# Side-chain changes in an antibody Fv modelled against a DUF4143 domain-containing protein

This site asks a binder to cover nonpolar side chains, many of them on β-strands, without stranding the polar groups among them away from water. It belongs to a DUF4143 domain-containing protein from Pseudomonadota, of which the sequence shown may be one domain. All structures and binding outcomes here are computed predictions, not measurements.

Target: MEVDFVLESTDRQLIGIEVKAAATVTHDDFRGLKKLQTLTGKRFVSGIVLHDGDQALPFGEGLWAVPFAML

Starting Fv: VH: QVQLVQSGGGLVQPGGSLRVSCAASGFTFSNYWMDWVRQAPGKGFEWVGRSYTGGPSFTTEYAASVRGRFTISRHTSEDLLYLELNTVKTEDTAVYFCARAGFGLGPSFTPRANLDIWGQGTMVTVSS VL: DIQMTQSPSSVSASVGDRVIITCRASQGIFSALAWYQQKPGRAPRLLIYDTSNLQSGVPSRFSGRGSGTEFTLTINSLQPEDFATYYCQQSYGNSFTFGGGTKVEIK

Computed backbone of the complex, before any changes:
């Protein structure tokens, strides 16, 4: 599976989650999430890379780096 | 106590420039997204843009109506947020608010942000 | 951008009345909706975030519900201090957008 987790709502909307055990997030970390976004179109809510850093940052439309601490 | 205190603003001619400032206190400024929102006289709100967090350089985002004309920046050692308005038009006349955006995940892991602390607002009037 | 349509644009009500304000999004925003109260000459005050969570210090007579594209703010038992203009705001997109506002007038 290219994405660690895919969550689906009862309305068939999708959230992709990648987990990275590092503080630095790059665009390459979103490769699988971008594929999911393209394949699922309007169903795609967001793609999230969970990381060890402390900052939440955008990486494109619907794509976010999110600290583990925010869970 | 957590607060945002604004300064700057005033009257400017079309095509001119000015800067509005927002001083943060009572929280760790560099850890929060910071937004600018404006309200034209007698009208609702228009989001202007955001300064995200992240390392020595901050990513910014702008509404289409101001992209290329306005610049958001921070002076992090002074906890100051700036909005520079360039090439202003009469439709830029508004009260400009800075606001702190608390990023979080909703119950469904849906990213969201809410504007939980607002500055007092600064009037910018664009008139010949 | 995600368009937010708010209704009604104004309402007149008596103290003790129940007031319902509706906000509709042009596309699904899940639960990423906030409500603000603004009194004349003041900055807005966050009332409700994430559709239904009351901000600290907001009276329990305020409540929010909805999902997807349709959302409501309810004021149960309107009080004199509740006359204000109310705005919804979506935070799902990178660009926030606001509803046009609902002015609540107290008789």
């Amino acid at each position: 599976m290219e994405v660690d987790f895919v969550l689906e709502s009862t309305d068939r909307q999708l959230i992709g989650i990648e987990v990275k055990a590092a503080a630095t997030v790059t665009h390459d970390d979103f490769r699988g999430l971008k594929k999911l976004q393209t394949l699922t179109g309007k169903r795609f809510v967001s793609g999230i890379v969970l990381h060890d850093g402390d900052q939440a940052l955008p990486f494109g439309e619907g794509l976010w780096a999110v600290p583990f601490a925010m869970l | 106590q957590v607060q945002l205190v604004q300064s700057g603003g005033g009257l400017v001619q079309p095509g001119g420039s000015l800067r509005v400032s927002c001083a943060a206190s009572g929280f760790t400024f560099s850890n929060y997204w910071m937004d600018w929102v404006r309200q034209a006289p007698g009208k609702g709100f228009e989001w202007v843009g955001r300064s995200y967090t992240g390392g020595p350089s901050f990513t910014t985002e702008y509404a289409a109506s101001v992209r290329g004309r306005f610049t958001i920046s921070r002076h992090t050692s002074e906890d100051l947020l700036y909005l520079e308005l360039n090439t202003v038009k009469t439709e830029d006349t508004a009260v400009y608010f800075c606001a702190r955006a608390g990023f979080g995940l909703g119950p469904s892991f849906t990213p969201r942000a809410n504007l939980d602390i607002w500055g007092q607002g600064t009037m910018v009037t664009v008139s010949s | 951008d995600i368009q937010m349509t708010q209704s009604p644009s104004s309402v007149s009500a008596s103290v003790g009345d129940r007031v319902i304000i509706t906000c509709r999004a042009s596309q699904g925003i899940f639960s990423a909706l906030a409500w603000y109260q603004q009194k004349p000459g003041r900055a807005p005050r966050l009332l409700i975030y994430d559709t239904s969570n009351l901000q600290s210090g907001v009276p329990s007579r305020f409540s929010g519900r909805g999902s997807g594209t349709e959302f409501t703010l309810t004021i149960n038992s309107l009080q004199p201090e509740d006359f204000a203009t109310y705005y919804c705001q979506q935070s799902y997109g990178n660009s926030f957008t606001f509803g046009g506002g609902t002015k609540v007038e107290i008789k």

Numbering is sequential along each chain. Each round changes the reference, meaning the best design so far, and is compared with it.

## Round 1

VH p.Gly54Asp and p.Ser108Asp accompany VL p.Phe30Tyr. VH Gly54 grazes target Gln55 and Leu57, VH Ser108 brushes target Ile15, and VL Phe30 rests on target Gln13 and Val45.

The variant ranks lower and is dropped. The model cannot place it reliably. Added polar groups may be costly beside nonpolar surface, but no single change can be blamed.

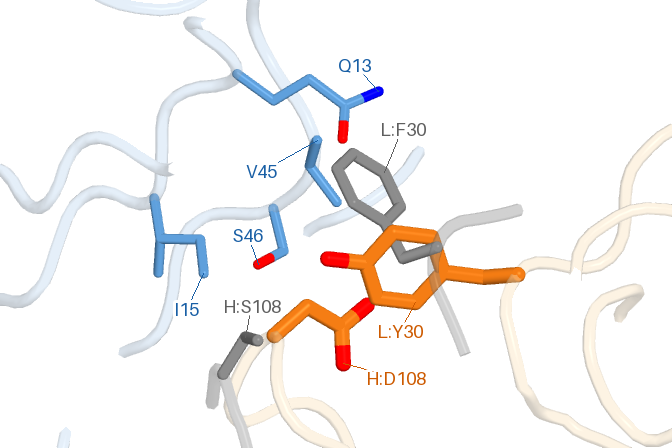
VL p.Phe30Tyr and VH p.Ser108Asp near target Gln13, Ile15, Val45 and Ser46, with old side chains gray, new ones orange and target residues blue. Here and below, any dashes link polar atoms that lie close in one sampled model; the discussion ignores those that don't recur across predictions.

## Round 2

VH receives p.Asn31Arg, p.Thr53Val and p.Leu105Ser. Asn31 skims target Gln55, Thr53 hydrogen-bonds to it, and Leu105 leans on target Val66.

Predicted binding is weaker, and the reference stands. The pose is uncertain, but valine lacks threonine's hydroxyl and serine lacks leucine's nonpolar bulk, so either could contribute.

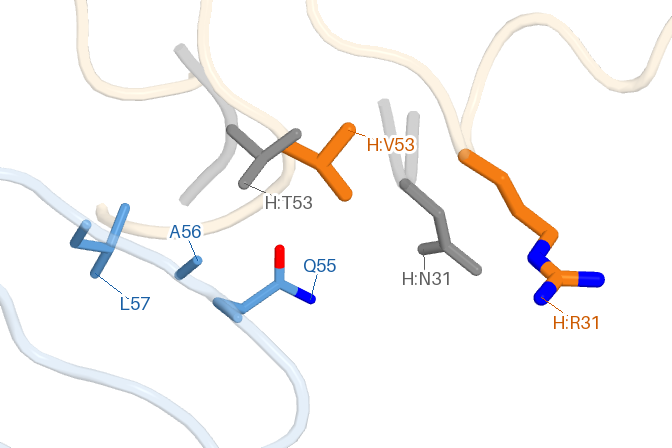
VH p.Thr53Val and p.Asn31Arg with target Gln55, Ala56 and Leu57.

## Round 3

VL p.Ala32Val alters a CDR-L1 residue with no steady target contact.

The change is expected to help and enters the reference. Valine makes no steady contact either, so contacts do not explain the gain; it might support the neighbouring loops.

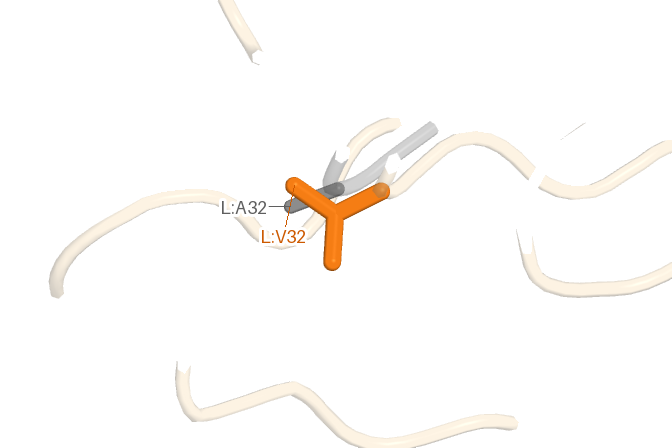
VL p.Ala32Val, with no target residue near enough to draw.

## Round 4

VH p.Leu105Ile and p.Phe109Ala join VL p.Asn94Trp. VH Leu105 meets target Val66, and VH Phe109 covers target Ile17 and Leu71. VL Asn94 lies against target Trp64 and hydrogen-bonds to the target Gly62 backbone.

By the model, this variant is far less likely to bind, and it is discarded. No dependable pose emerges. Removing the VH Phe109 ring plausibly uncovers nonpolar surface, though the other changes may also matter.

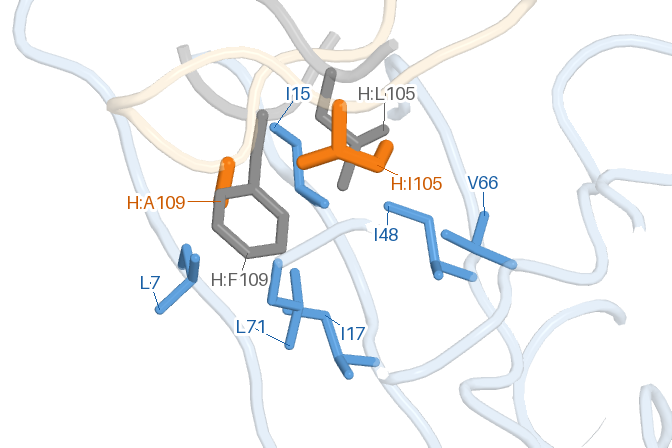
VH p.Phe109Ala and p.Leu105Ile with target Leu7, Ile17, Val66 and Leu71.

## Round 5

The VH changes are p.Phe58Leu, p.Phe103Leu and p.Pro111Phe. Phe58 grazes target Pro58, Phe103 spans target Ala56, Trp64, Val66 and Met70, and Pro111 sits on target Ser46 and Trp64.

The combination ranks lower and is not kept. VH Leu58 loses steady contact, Leu103 retains only target Met70, and Phe111 takes over the patch that Phe103 covered. The pose shifts, gaining backbone hydrogen bonds but losing contacts with target Val45 and Leu71. Relocating the ring apparently costs packing elsewhere.

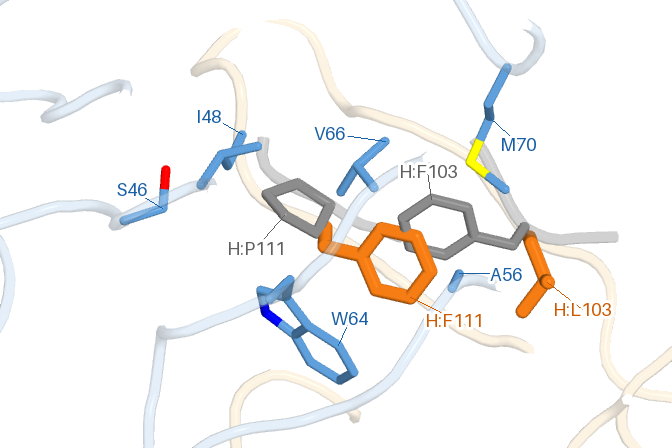
VH p.Pro111Phe and p.Phe103Leu with target Ala56, Trp64, Val66 and Met70.

## Round 6

VH p.Phe58Pro is combined with VL p.Tyr92Leu and p.Gly93His. VH Phe58 and VL Gly93 lightly touch target Pro58 and Trp64, respectively, while VL Tyr92 rests on target Val45.

Predicted binding is about unchanged, so the reference stays. VH Pro58 and VL Leu92 preserve the old contacts, suggesting that neither needs an aromatic ring; VL His93 finds no steady partner. VL Phe30 gains target Ile15, perhaps offsetting VL Asn94's lost hydrogen bond.

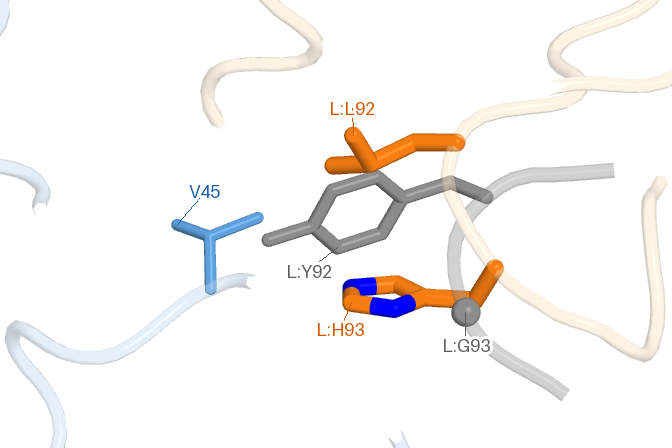
VL p.Tyr92Leu and p.Gly93His beside target Val45.

## Round 7

VH takes p.Asn31Lys, p.Ser108Glu and p.Thr110Val. Asn31 has no steady partner here, Ser108 brushes target Ile15, and Thr110 brushes target Val45.

This design is predicted to bind more tightly and becomes the reference. VH Lys31 just reaches target Asp54, while VH Glu108 and Val110 skim target Ile15. Charge attraction and valine's nonpolar surface may contribute, but such faint contacts settle little.

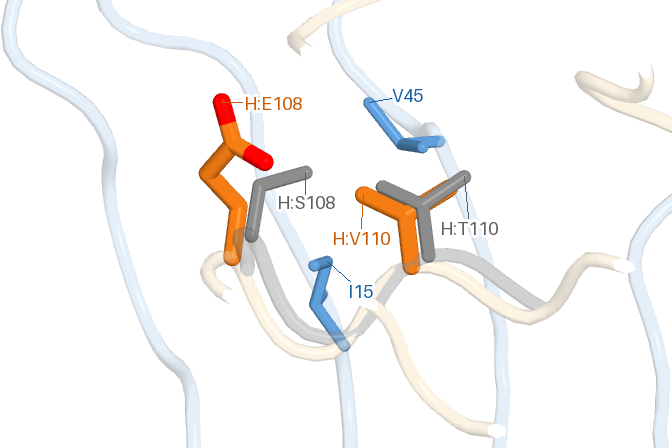
VH p.Thr110Val and p.Ser108Glu near target Ile15 and Val45.

## Round 8

VH p.Trp33Phe and p.Pro56Asn come with VL p.Tyr92Leu. VH Trp33 contacts target Ala56 and Trp64 and hydrogen-bonds to the former's backbone. VH Pro56 meets target His27 and Phe59, and VL Tyr92 meets target Val45.

The variant ranks higher, and all its changes carry forward. VH Phe33 keeps the packing without the hydrogen bond, VL Leu92 keeps target Val45, and VH Asn56 has no steady contact. CDR-H2 releases target His27, while VH Val110 settles on target Ile15, VL Phe30 reaches target Ser9, and the VL Gly28 backbone hydrogen-bonds to target Gln13. These gains may outweigh the losses.

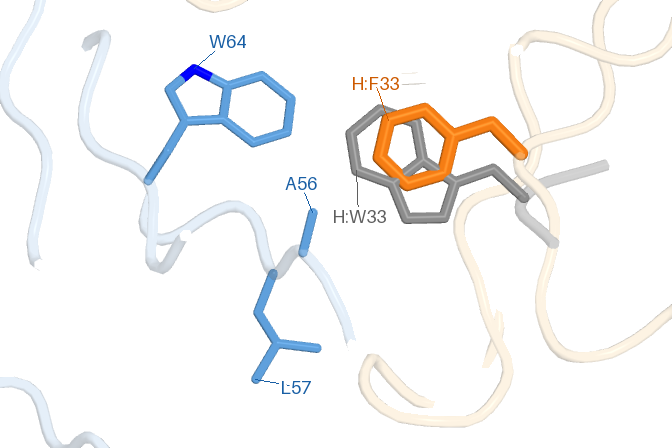
VH p.Trp33Phe with target Ala56, Leu57 and Trp64.

## Round 9

CDR-H2 receives VH p.Gly54Asn and p.Ser57Gly. Gly54 grazes target Gln55, and Ser57 has no steady contact.

The pair is expected to help and is adopted. VH Asn54 hydrogen-bonds to target Gln55, and VH Asn56 now lies against target Leu57. Amides can both donate and accept hydrogen bonds, which suits glutamine, although VH Gly57, itself without steady contact, may help by freeing the loop.

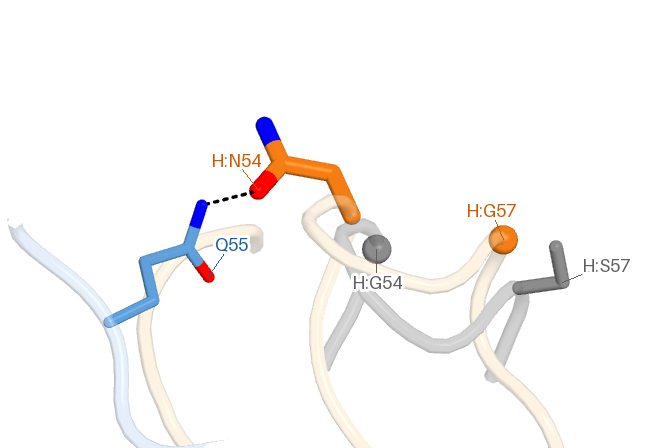
VH p.Gly54Asn and p.Ser57Gly near target Gln55.

## Round 10

VH p.Arg50Tyr and p.Phe103Met accompany VL p.Phe30Tyr. VH Arg50 skims target Trp64, and VH Phe103 covers target Ala56, Trp64, Val66 and Met70. VL Phe30 contacts target Ser9, Gln13, Ile15 and Val45.

The model predicts much weaker binding, so the reference holds. The variant has no trustworthy placement. Flexible methionine may substitute poorly for a flat ring, but VL Tyr30, also present in round 1, is another suspect.

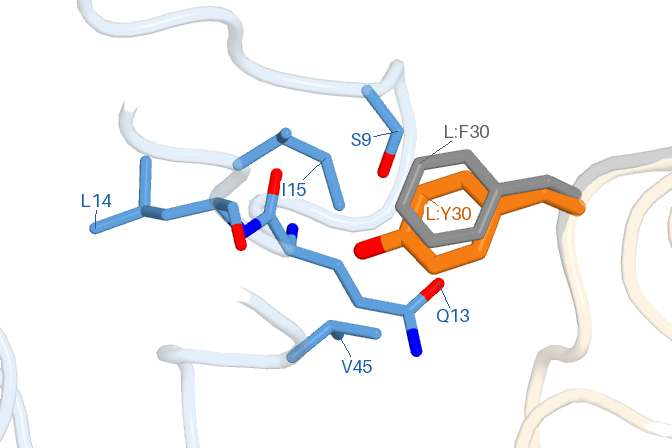
VL p.Phe30Tyr, laid onto the reference pose, with target Ser9, Gln13, Ile15 and Val45.

## Round 11

VH p.Tyr52Leu, p.Ala101Val and p.Asn114Gly are made together. Tyr52 rests on target Pro58 and Trp64; the others lack steady contacts.

The variant ranks far lower and is set aside. Its pose is unresolved. Lost aromatic packing or a reshaped CDR-H3 could be responsible.

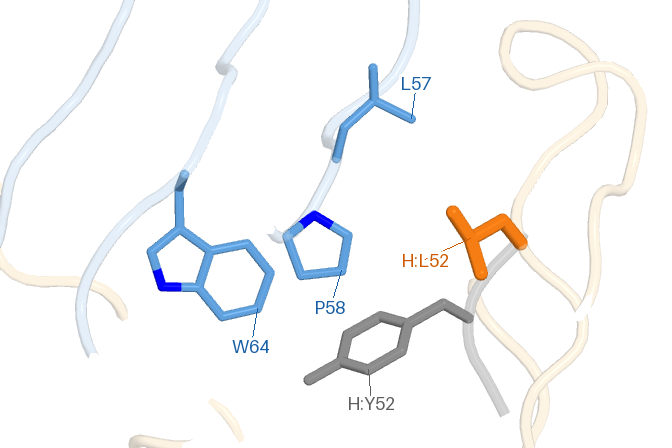
VH p.Tyr52Leu with target Leu57, Pro58 and Trp64.

## Round 12

VH p.Asn54Tyr is paired with VL p.Phe30Leu. VH Asn54 hydrogen-bonds to target Gln55, and VL Phe30 touches target Ser9, Gln13, Ile15 and Val45.

The ranking hardly moves, and the reference remains. VH Tyr54 hydrogen-bonds to target Asp54 and Gln55, while VL Leu30 gives up only target Ser9. VL Asn94 regains its hydrogen bond, but VH Lys31 loses a salt bridge to target Asp54 and VH Phe109 leaves target Ile17. Gains and losses seem to balance.

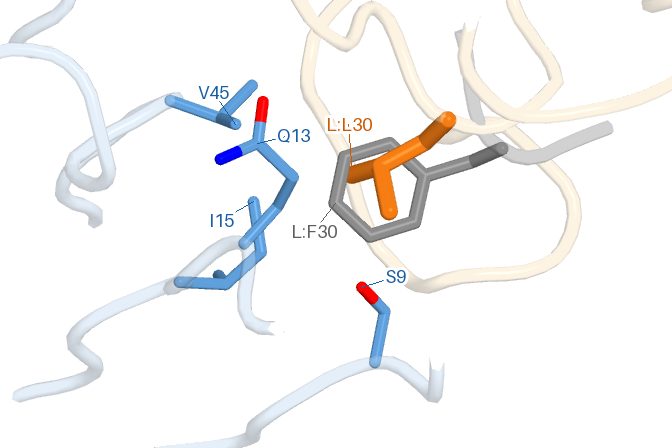
VL p.Phe30Leu with target Ser9, Gln13, Ile15 and Val45.

## Round 13

VH p.Tyr52Gln and p.Asn54Ser join VL p.Asn53Lys. VH Tyr52 contacts target Pro58 and Trp64, VH Asn54 hydrogen-bonds to target Gln55, and VL Asn53 has no steady partner.

These changes are expected to hurt greatly and are rejected. VH Gln52 keeps only target Pro58, VH Ser54 merely brushes target Gln55, and VL Lys53 remains unengaged. VL Asn94 also leaves target Trp64. Lost cover on that indole and the missing hydrogen bond probably contribute.

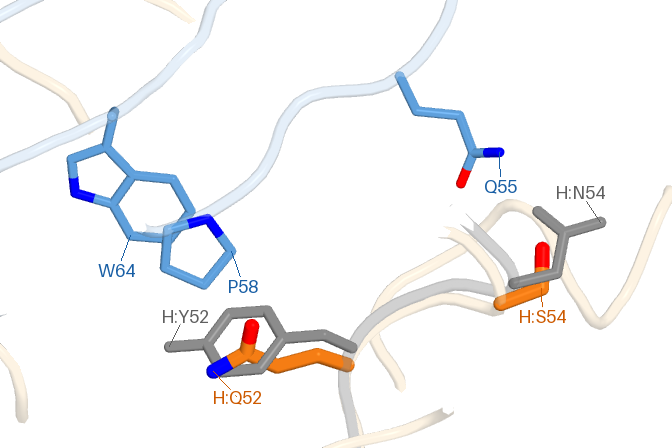
VH p.Tyr52Gln and p.Asn54Ser with target Gln55, Pro58 and Trp64.

## Round 14

VH p.Tyr52Leu is made alone, replacing the ring against target Pro58 and Trp64.

The design is far less likely to bind, by the model, and is dropped. Like glutamine, leucine keeps target Pro58 but misses Trp64. VL Asn94 loses target Trp64 too, and VH Phe103 loses target Val66 and Met70. Hydrophobicity alone appears insufficient: tyrosine's reach and flat face may seat the surrounding interface. This change could by itself account for round 11.

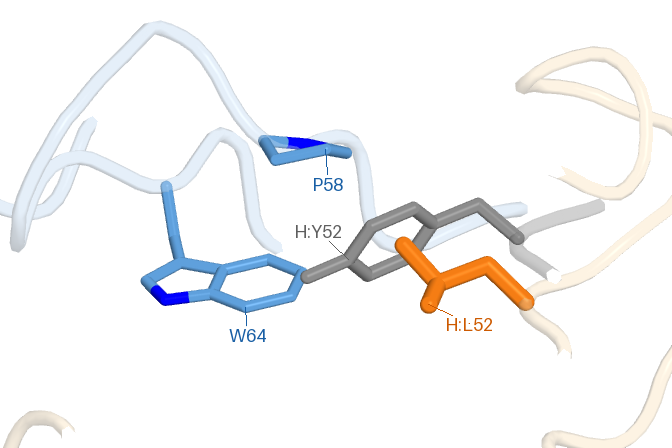
VH p.Tyr52Leu with target Pro58 and Trp64.

## Round 15

VH p.Gly55His adds a side chain where glycine skims target Gln55 and Leu57.

Binding is predicted to weaken, and glycine is retained. Histidine presses against both target residues, but VH Asn56 loses target Leu57. The ring may displace its neighbour, or the loop may need backbone angles that favor glycine.

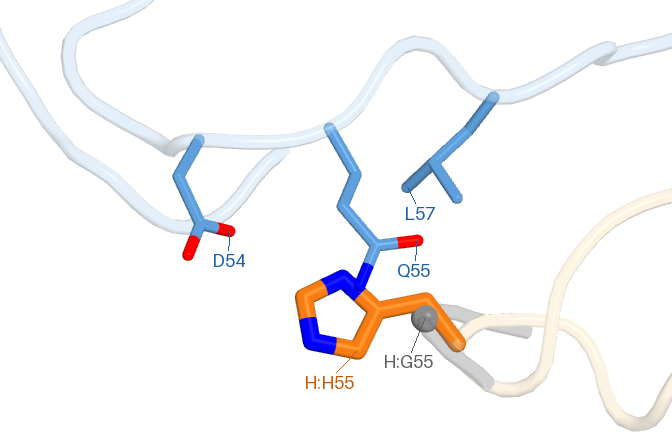
VH p.Gly55His with target Asp54, Gln55 and Leu57.

## Round 16

VH p.Phe103Tyr and p.Gly104Asp come with VL p.Gly28Ile. VH Phe103 covers target Ala56, Trp64, Val66 and Met70, and VH Gly104 lacks steady contact. The VL Gly28 backbone hydrogen-bonds to target Gln13.

The variant ranks much lower and is not kept. VH Tyr103 preserves the packing, VH Asp104 finds no partner, and VL Ile28 meets target Asp11 without the former hydrogen bond. VL Phe30 loses target Ser9 and Ile15. A buried hydroxyl or the replacement of either glycine could be costly.

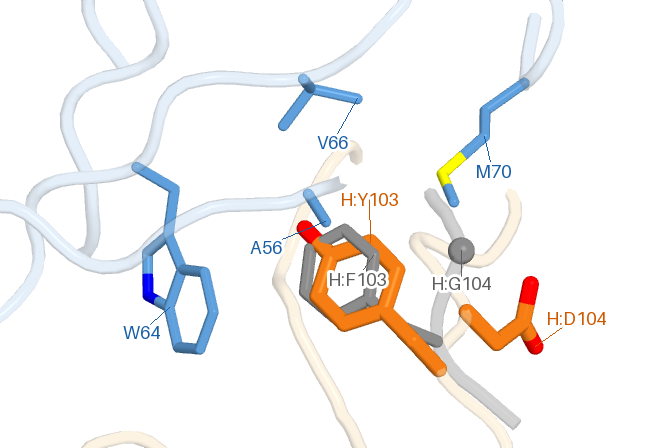
VH p.Phe103Tyr and p.Gly104Asp with target Ala56, Trp64, Val66 and Met70.

## Final design and what the target wants

The round 9 design is best overall, ranking far above the start with a confidently predicted interface. It carries VH p.Asn31Lys, p.Trp33Phe, p.Gly54Asn, p.Pro56Asn, p.Ser57Gly, p.Ser108Glu and p.Thr110Val, plus VL p.Ala32Val and p.Tyr92Leu.

Final Fv: VH: QVQLVQSGGGLVQPGGSLRVSCAASGFTFSKYFMDWVRQAPGKGFEWVGRSYTNGNGFTTEYAASVRGRFTISRHTSEDLLYLELNTVKTEDTAVYFCARAGFGLGPEFVPRANLDIWGQGTMVTVSS VL: DIQMTQSPSSVSASVGDRVIITCRASQGIFSVLAWYQQKPGRAPRLLIYDTSNLQSGVPSRFSGRGSGTEFTLTINSLQPEDFATYYCQQSLGNSFTFGGGTKVEIK

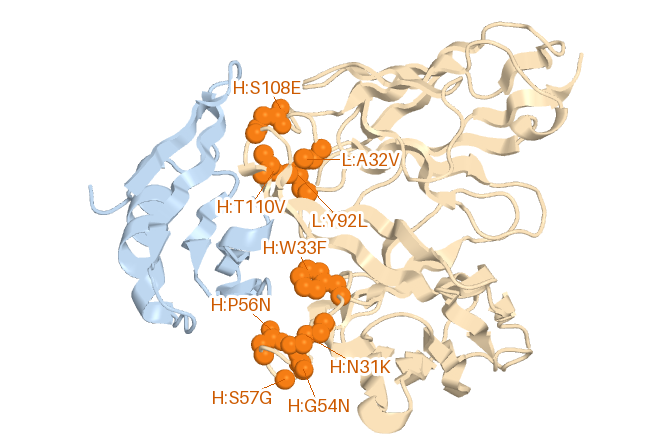
The final complex, with target pale blue, binder pale orange and side chains that differ from the start as orange spheres.

The predictions favor aromatic cover around target Trp64 from VH Phe33, Tyr52 and Phe103, with the clearest evidence for Tyr52. Nonpolar VH Leu105, Phe109, Val110 and Pro111 extend that cover across target Val66, Ile17, Ile15 and Ile48. VL position 30 appears to accept phenylalanine or leucine near target Val45, and VL position 32 favors valine over alanine.

At the polar edge, the favored designs offer target Gln55 hydrogen-bonding side chains at VH positions 53 and 54, and place VH Lys31 near target Asp54.

The predictions argue against leucine at VH position 52 and histidine at VH position 55. On weaker evidence from combined changes, they also discourage glutamine at VH position 52, replacing VH Phe103 or Phe109, tyrosine at VL position 30, and side chains at VH Gly104 or VL Gly28.